# Tuning an antibody Fv against a Kordia DUF4359 domain-containing protein

The target, a DUF4359 domain-containing protein from Kordia: MRLILITIISLITFSVSAQSKDEIIKELESVLKKHCISTQLKNAEIYYNTEEKIFDFGTRYNLRTTKLTYEFAGTAQEPIHMLQFVRDEKPNSSTSFFFDTKKSVYRVLDLIYLLKKLE

The starting Fv: VH: EVQLVESGGGLVKPGGSLRLSCAASGFTVSKYEMHWVRQAPGKGLEWVSSIEPEHGNTYYADSVKGRFTISRDNSGNSLFLQMNSLRVEDTAVYYCARQKMLIDESGPEDVLDNWGQGTLVTVSS VL: QSVLTQTPSASGTPGQRVTISCSGSRSNIGDNNVYWFQQFPGAAPQLLIYRNDQRISGVPARFSGSKSDTSASLAISGLRSEDEAHYYCAAWDDSLDSWVFGGGTKVTVL

Co-folded model of the target and the binder:
């Protein structure tokens, strides 16, 4: 089976740039609530500082200096999809999100990169 | 550090069978979707088969369906292709390849990032 | 034979720019991402470009990919003797439910 991801994030107008950030964050939180199986991270409140590129879910990551990685971490019967935030200078200082589907990992990544593109 | 080494190729008559092996090092084969891709002499590449992580679903090109079986031995960190009812048109170099999600400024994309050097299968009467 | 049509050969002298074309259809290149592979004689293909224009880590900036409509291009600027190889385009095809590849382009450095 081939994974075809259709990512629909619409940035409508200049006057909605702050609302576009808020809409992206709301969708990220929604995906976490629905598909994240990590108890502490499932209900994370997300903040994003556009100027500093700081992604904050209770732990702060500078997206300029953070590597995001994916790994399958489950079994065929219980698939678990790991998305990991790894600091470039401190690779042992990392956070792992676990998801029930690979599609939700793709969705989260697309939304994070949309945030990173904001000015 | 990531390596894939194919073996088991050779000369076989039409209707015969061969079993190809792919030994992996530098990564755990069961954590990745793994592929077989072939290249007939002087021709382009043709996707053959894939297997999802942890002995999940298997997929086959129509040209090999029912004749080829992909499998994995996690204890030996190896991928296999059992080829039955071989035909002259199955003559090719067979490569195993690892699928990995690359994540960069453009977002996520699954790619075949590492390939073995291939093993030649010749089907000739 | 090949679902994607490639220029069969291209050549240049060191320092020149060489462009390789790859033609497909809406069901492959039109709707899906293009990959480029480099293959040296006797070796496996190696991924060079993914997602139309993204270089794999370690690939020199003189390699560039692009896509327009149902066609894709690979350009090699500042051609070097070590660039002599076969180059293949690839994409997923929605109609065939499979990966499709070009027939390859042999790049010769004169």
């Amino acid at each position: 089976m081939r994974l075809i991801l259709i990512t629909i994030i619409s940035l409508i107008t200049f006057s909605v740039s702050a609302q576009s950030k808020d809409e992206i964050i709301k969708e990220l939180e929604s995906v976490l609530k629905k598909h994240c199986i990590s108890t502490q991270l499932k209900n994370a409140e997300i903040y994003y500082n556009t100027e500093e590129k700081i992604f904050d879910f209770g732990t702060r990551y500078n997206l300029r200096t953070t590597k995001l990685t994916y790994e399958f971490a489950g079994t065929a019967q219980e698939p678990i999809h790991m998305l990991q935030f790894v600091r470039d200078e401190k690779p042992n200082s990392s956070t792992s999100f676990f998801f029930d589907t690979k599609k939700s990992v793709y969705r989260v990544l697309d939304l994070i990169y949309l945030l990173k593109k904001l000015e | 550090e990531v390596q894939l080494v194919e073996s088991g190729g050779g000369l076989v008559k039409p209707g015969g069978s061969l079993r190809l092996s792919c030994a992996a090092s530098g990564f755990t084969v069961s954590k990745y979707e793994m592929h077989w891709v072939r290249q007939a002499p002087g021709k382009g590449l043709e996707w053959v088969s894939s297997i999802e992580p942890e002995h999940g679903n298997t997929y086959y090109a129509d040209s090999v369906k029912g004749r080829f079986t992909i499998s994995r031995d996690n204890s030996g960190n190896s991928l296999f292709l059992q080829m039955n009812s071989l035909r002259v048109e199955d003559t090719a170099v067979y490569y195993c390849a690892r699928q990995k999600m690359l994540i960069d400024e453009s977002g996520p994309e699954d790619v075949l990032d590492n390939w073995g050097q291939g093993t030649l299968v010749t089907v000739s009467s | 034979q090949s679902v994607l049509t490639q220029t069969p050969s291209a050549s240049g002298t060191p320092g020149q720019r060489v462009t390789i074309s790859c033609s497909g259809s809406r069901s492959n290149i039109g709707d899906n991402n293009v990959y480029w592979f480099q293959q040296f004689p006797g070796a496996a293909p190696q991924l060079l470009i993914y997602r139309n224009d993204q270089r794999i880590s370690g690939v020199p900036a003189r390699f560039s990919g692009s896509k327009s409509d149902t066609s894709a291009s690979l350009a090699i600027s500042g051609l070097r003797s070590e660039d002599e190889a076969h180059y293949y385009c690839a994409a997923w095809d929605d109609s065939l439910d499979s990966w499709v590849f070009g027939g390859g382009t042999k790049v010769t450095v004169l």

In the starting model, CDR-H3 lay across a target strand (L68 to Y70) and a helical face (K102, Y106, L109, Y113), while CDR-H1 and CDR-H2 met the stretch from target E71 to A76. Binder residues are labelled VH or VL, and numbering is sequential along each chain. Every structure and effect on binding here came from computation, not experiment.

## Round 1: VH H35N+P108L

VH H35 grazed target R2, and VH P108 rested on target Y106 and L109. Predicted binding after the two mutations was sharply reduced. The variant could not be placed reliably. Losing the proline may have loosened CDR-H3, though the H35N mutation could also have been responsible.

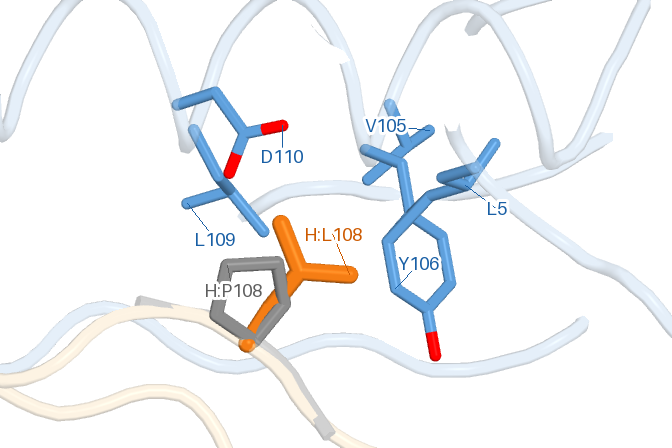
VH P108L laid onto the parent pose near target Y106 and L109, with the old side chain gray, the new one orange and target residues blue. Dashes in these pictures mark polar contacts in a single prediction; the description keeps to bonds found in a majority of the models.

## Round 2: VH I103M + VL D94E

VH I103 sat among target L68, T69, L109 and Y113, while VL D94 brushed target I4. Introduced together, the mutations severely impaired modelled binding and left no dependable pose. Flexible methionine may have suited this hydrophobic patch less well than branched isoleucine, but it was not tested alone.

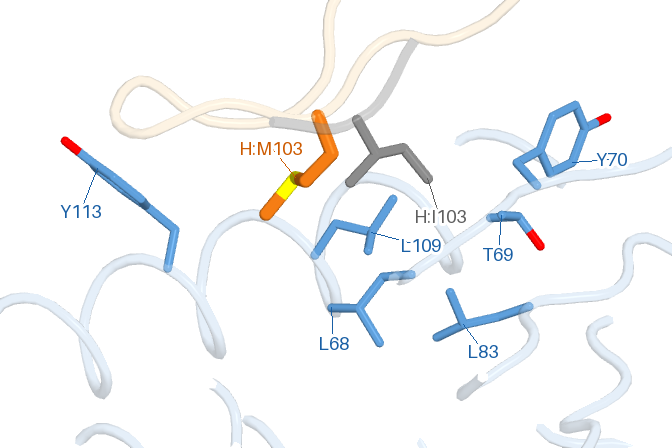
VH I103M among target L68, T69, L109 and Y113.

## Round 3: VH V111L

VH V111, in CDR-H3, had no persistent target contact. With leucine there, predicted binding was maintained. Leucine also stayed clear of the target, which probably explained the tolerance, although VH E54 lost its packing against target A76.

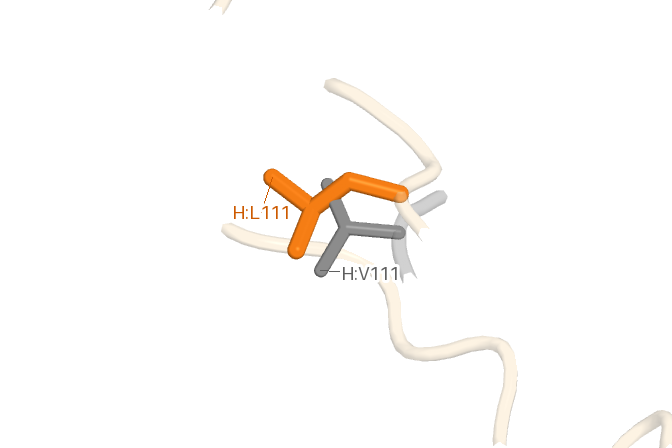
VH V111L, with no target residue near enough to draw.

## Round 4: VH Y59E+I103M

VH Y59, in CDR-H2, lay against target M1 and hydrogen-bonded to its backbone, while VH I103 occupied the hydrophobic patch. The pair gave a much worse predicted binder, with no trustworthy pose. Suspicion fell on the methionine shared with round 2, although the new charge could have contributed.

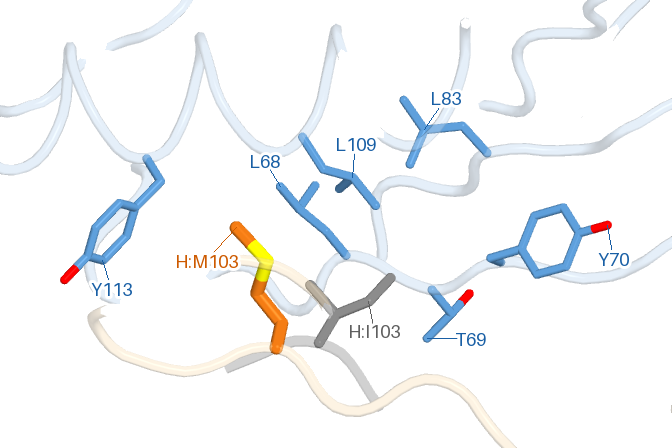
VH I103M beside target L68, Y70, L83 and L109.

## Round 5: VH Y59R

This time only the tyrosine against target M1 was replaced. The mutation was expected to leave binding as it was. Arginine found no lasting partner, and VH H55 gained packing against target A76. The contact with target M1 looked dispensable.

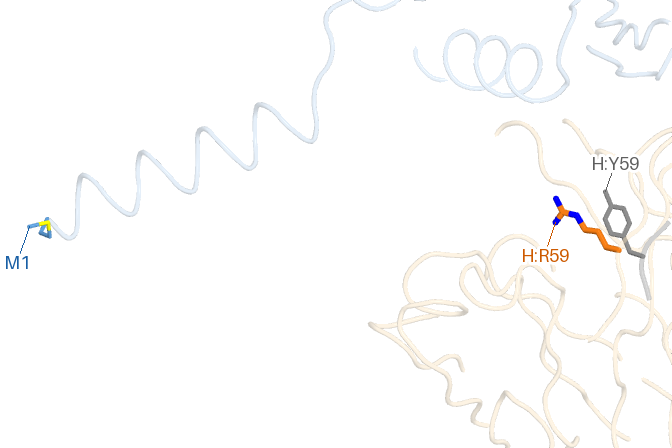
VH Y59R near target M1.

## Round 6: VH E109D + VL W99R

VH E109 only skimmed target Y106, and VL W99, in CDR-L3, made no consistent target contact. Computed binding afterwards was essentially unchanged. Aspartate kept the glancing contact and arginine made none, suggesting that neither position carried much of the interface.

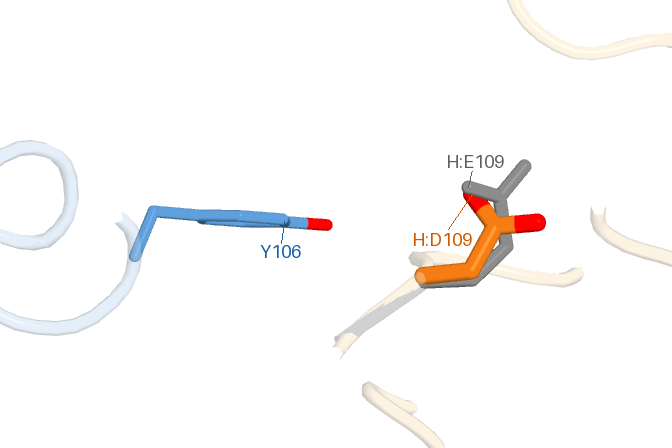
VH E109D near target Y106.

## Round 7: VH I103F

An aromatic ring replaced the isoleucine between target L68, T69, L109 and Y113. In this Fv, it impaired predicted binding. Phenylalanine kept target L68, L109 and Y113 but traded T69 for K116, and the pose shifted. VH K31 gained a backbone hydrogen bond with target F72, while VH M101 left target K102 and picked up T69. The ring was probably too bulky to fit without displacing its neighbours.

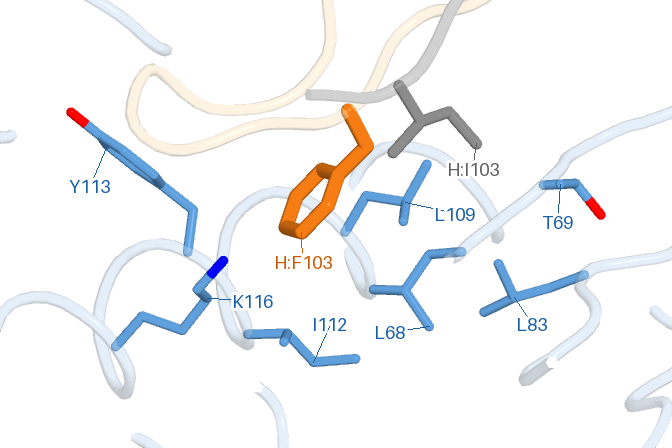
VH I103F with target L68, T69, L109, Y113 and K116.

## Round 8: VH E33Q+D110Y

VH E33 just reached target R2, whereas VH D110 formed a salt bridge with target K102 and hydrogen bonds with target Y106. With both mutations applied, modelled binding was greatly reduced, and no convincing pose emerged. Tyrosine could not supply that salt bridge, a plausible cause, though its effect was not separated from that of VH E33Q.

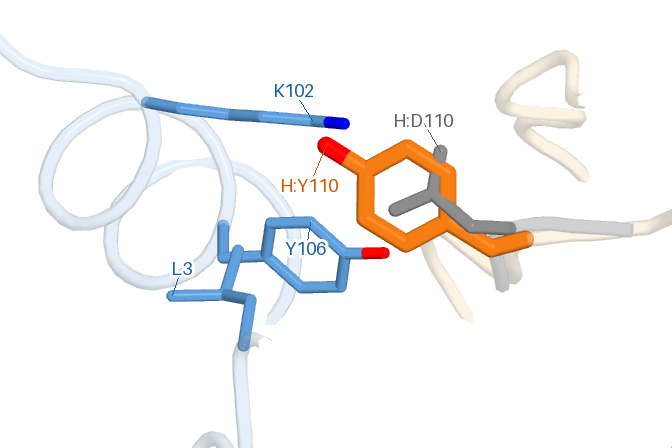
VH D110Y laid onto the parent pose near target K102 and Y106.

## Round 9: VH P53Y

VH P53, in CDR-H2, leaned on target F72. Tyrosine brought no real change in predicted binding. It kept that contact, reached target H81 and hydrogen-bonded to target Y70 and K102. However, the pose shifted and VH E54 came away from target F72, T75 and A76, so gains and losses may have cancelled.

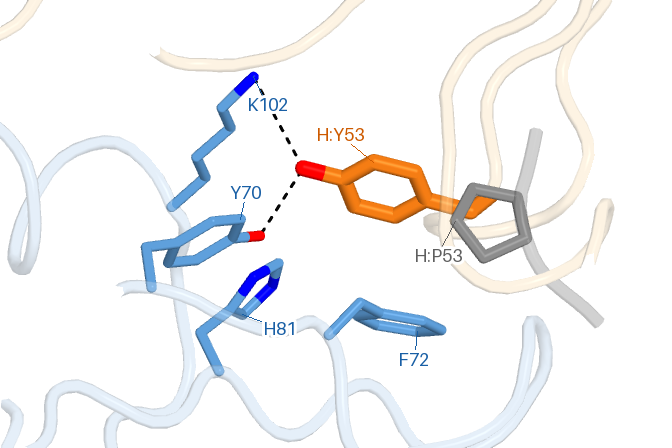
VH P53Y among target Y70, F72, H81 and K102.

## Round 10: VH Y59T

A small polar residue replaced the tyrosine against target M1. Binding was expected to stay about the same. Threonine, like arginine, gave up the contact, reinforcing the inference that it contributed little.

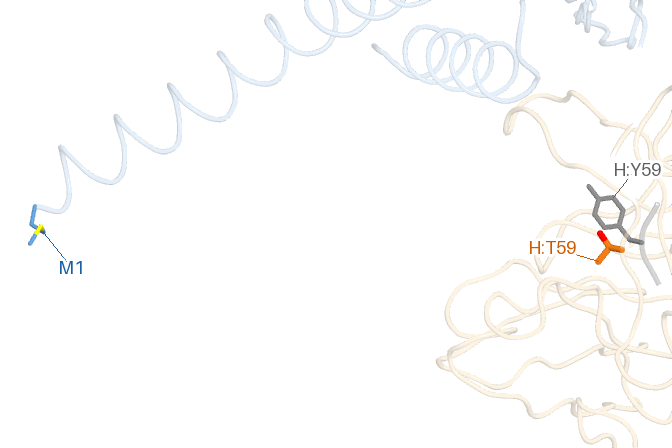
VH Y59T near target M1.

## Round 11: VH G107D+P108A

VH G107 brushed target Y113, and VH P108 covered target Y106 and L109. Predicted binding after this pair fell steeply, and the pose became uncertain. Glycine permits unusual backbone angles and proline restricts them, so either mutation could have disturbed the loop's shape against the helix.

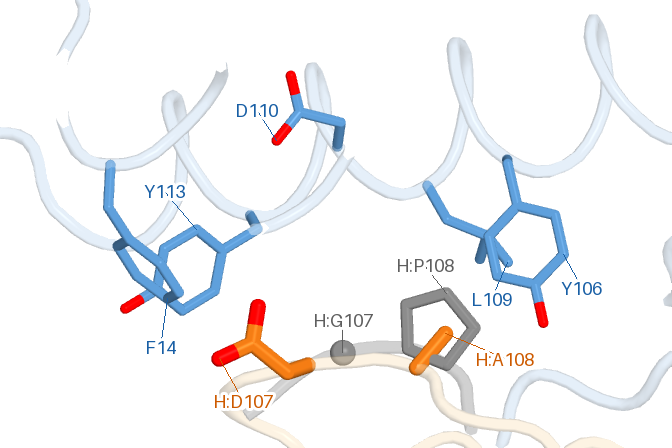
VH G107D+P108A near target Y106, L109 and Y113.

## Round 12: VH D104M+E105F

VH D104 lightly touched target Y113, and VH E105 formed a salt bridge with target K116. Introducing two hydrophobic residues badly impaired computed binding. Without a reliable pose the cause stayed open, but stripping both charges from this part of CDR-H3 may have changed its conformation.

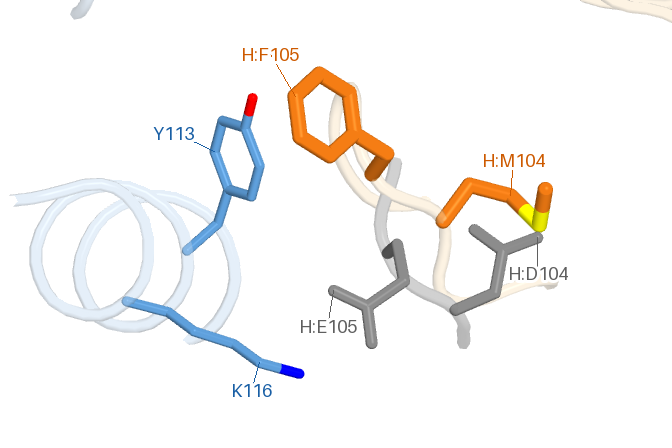
VH D104M+E105F near target Y113 and K116.

## Round 13: VH G56D+S106L

VH G56, in CDR-H2, grazed target A76, and VH S106, in CDR-H3, had no stable partner. With both mutations applied, predicted binding was enhanced, and this variant replaced the starting Fv as the parent sequence.

VH L106 now lay against target Y113, a natural aromatic partner for leucine, while VH D56 remained peripheral. VH E54 moved from target F72, T75 and A76 to P79 and H81, and VH H55 gained a backbone hydrogen bond with target A76. The new packing, the CDR-H2 adjustment or both could have accounted for the gain.

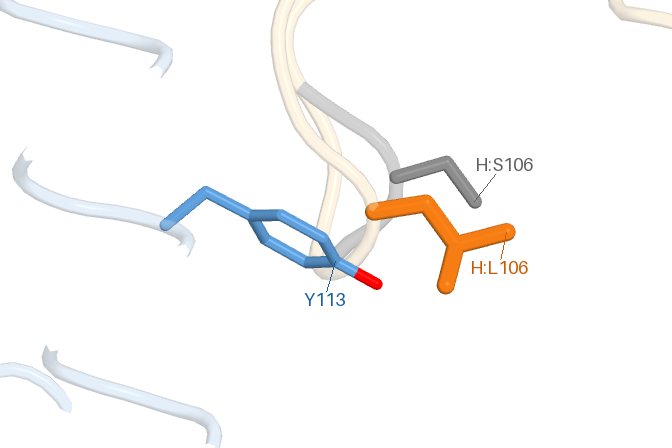
VH S106L beside target Y113.

## Round 14: VH K31R+L106I

VH K31, in CDR-H1, lay along target E71 and formed a salt bridge with it, while VH L106 touched target Y113. These swaps made no appreciable difference to modelled binding. Arginine kept the salt bridge and isoleucine the tyrosine contact, so chemical class apparently mattered more than exact shape.

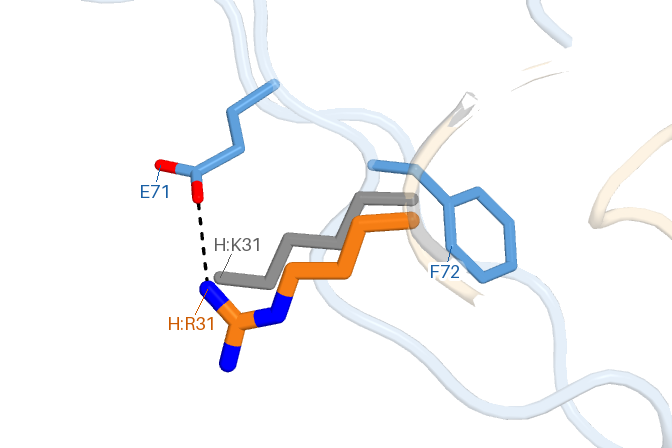
VH K31R near target E71 and F72.

## Round 15: VH E105Y

In the new parent sequence, VH E105 only skirted target Y113 and K116. Tyrosine was expected to leave binding much as it was. Its contacts were just as faint, suggesting that this position needed no negative charge, at least in this background.

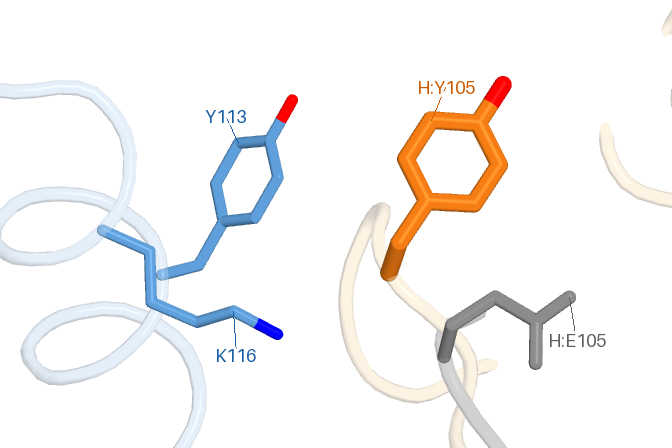
VH E105Y near target Y113 and K116.

## Round 16: VH S30A+I103T

VH S30 brushed target F72, and VH I103 sat against target L68, T69 and L109. Computed binding after the pair was far weaker, with no credible pose. Threonine is branched like isoleucine but smaller and polar, probably a poor match for these leucines, although a contribution from VH S30A could not be excluded.

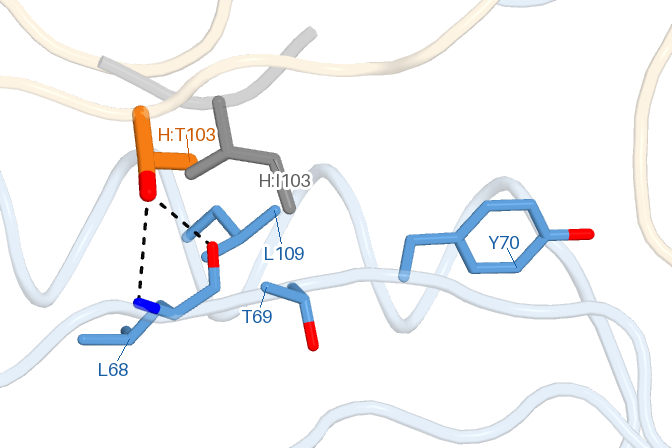
VH I103T among target L68, T69, Y70 and L109.

## Round 17: VH E54D

VH E54 lay against target P79 and H81 and hydrogen-bonded to the histidine. Shortening it by one methylene improved predicted binding, and the variant became the parent sequence.

Aspartate kept the hydrogen bond and the packing against target P79. VH I103 regained target Y113 and VH D104 made a backbone hydrogen bond to that tyrosine, while VH L106 lost its packing there. VH K31 shifted its packing from target E71 to F72. The shorter acid may have let the Fv settle more favorably across the site.

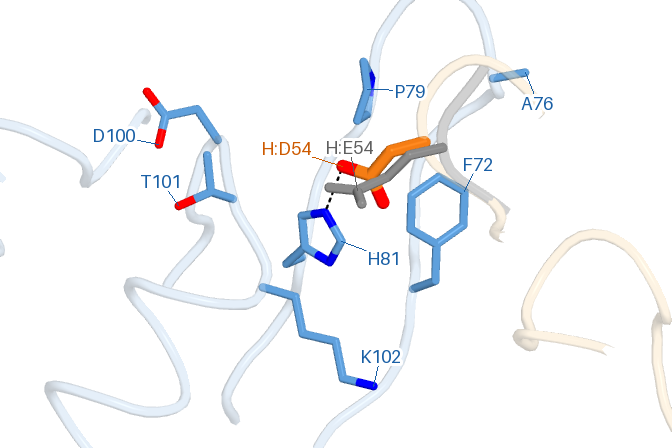
VH E54D near target F72, A76, P79 and H81.

## The resulting Fv: VH E54D+G56D+S106L

The best design overall carried these three mutations. Its interface was modelled with confidence, and its predicted binding was far better than that of the starting Fv.

Its sequence: VH: EVQLVESGGGLVKPGGSLRLSCAASGFTVSKYEMHWVRQAPGKGLEWVSSIEPDHDNTYYADSVKGRFTISRDNSGNSLFLQMNSLRVEDTAVYYCARQKMLIDELGPEDVLDNWGQGTLVTVSS VL: QSVLTQTPSASGTPGQRVTISCSGSRSNIGDNNVYWFQQFPGAAPQLLIYRNDQRISGVPARFSGSKSDTSASLAISGLRSEDEAHYYCAAWDDSLDSWVFGGGTKVTVL

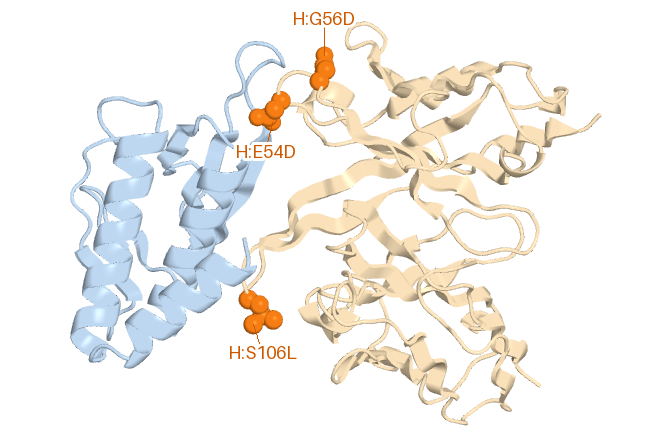
The final complex, with the target pale blue, the binder pale orange and side chains that differ from the start as orange spheres.

## What this target wanted from a binder

The predictions favored a hydrophobic CDR-H3 centre spanning the target's strand and helix. VH I103 covered target L68, T69, L109 and Y113, VH M101 met target Y70, K102 and Y106, and VH P108 rested on target Y106 and L109. Complementary charges flanked this centre: aspartate at VH 110 for target K102, and lysine or arginine at VH 31 for target E71.

In CDR-H2, the models preferred a short acid at VH 54 for target H81, with VH P53 against target F72 and VH H55 hydrogen-bonded to the backbone of target A76. VH G56D+S106L was favored as a pair, although neither residue held a firm contact in the final model. VH 59 accepted quite different side chains, and extra contacts from tyrosine at VH 53 brought no predicted gain.

The predictions argued most directly against phenylalanine at VH 103. They also disfavored methionine or threonine there, replacing VH P108 or D110, and making VH 104 and 105 both hydrophobic, though each of those warnings rested on paired mutations.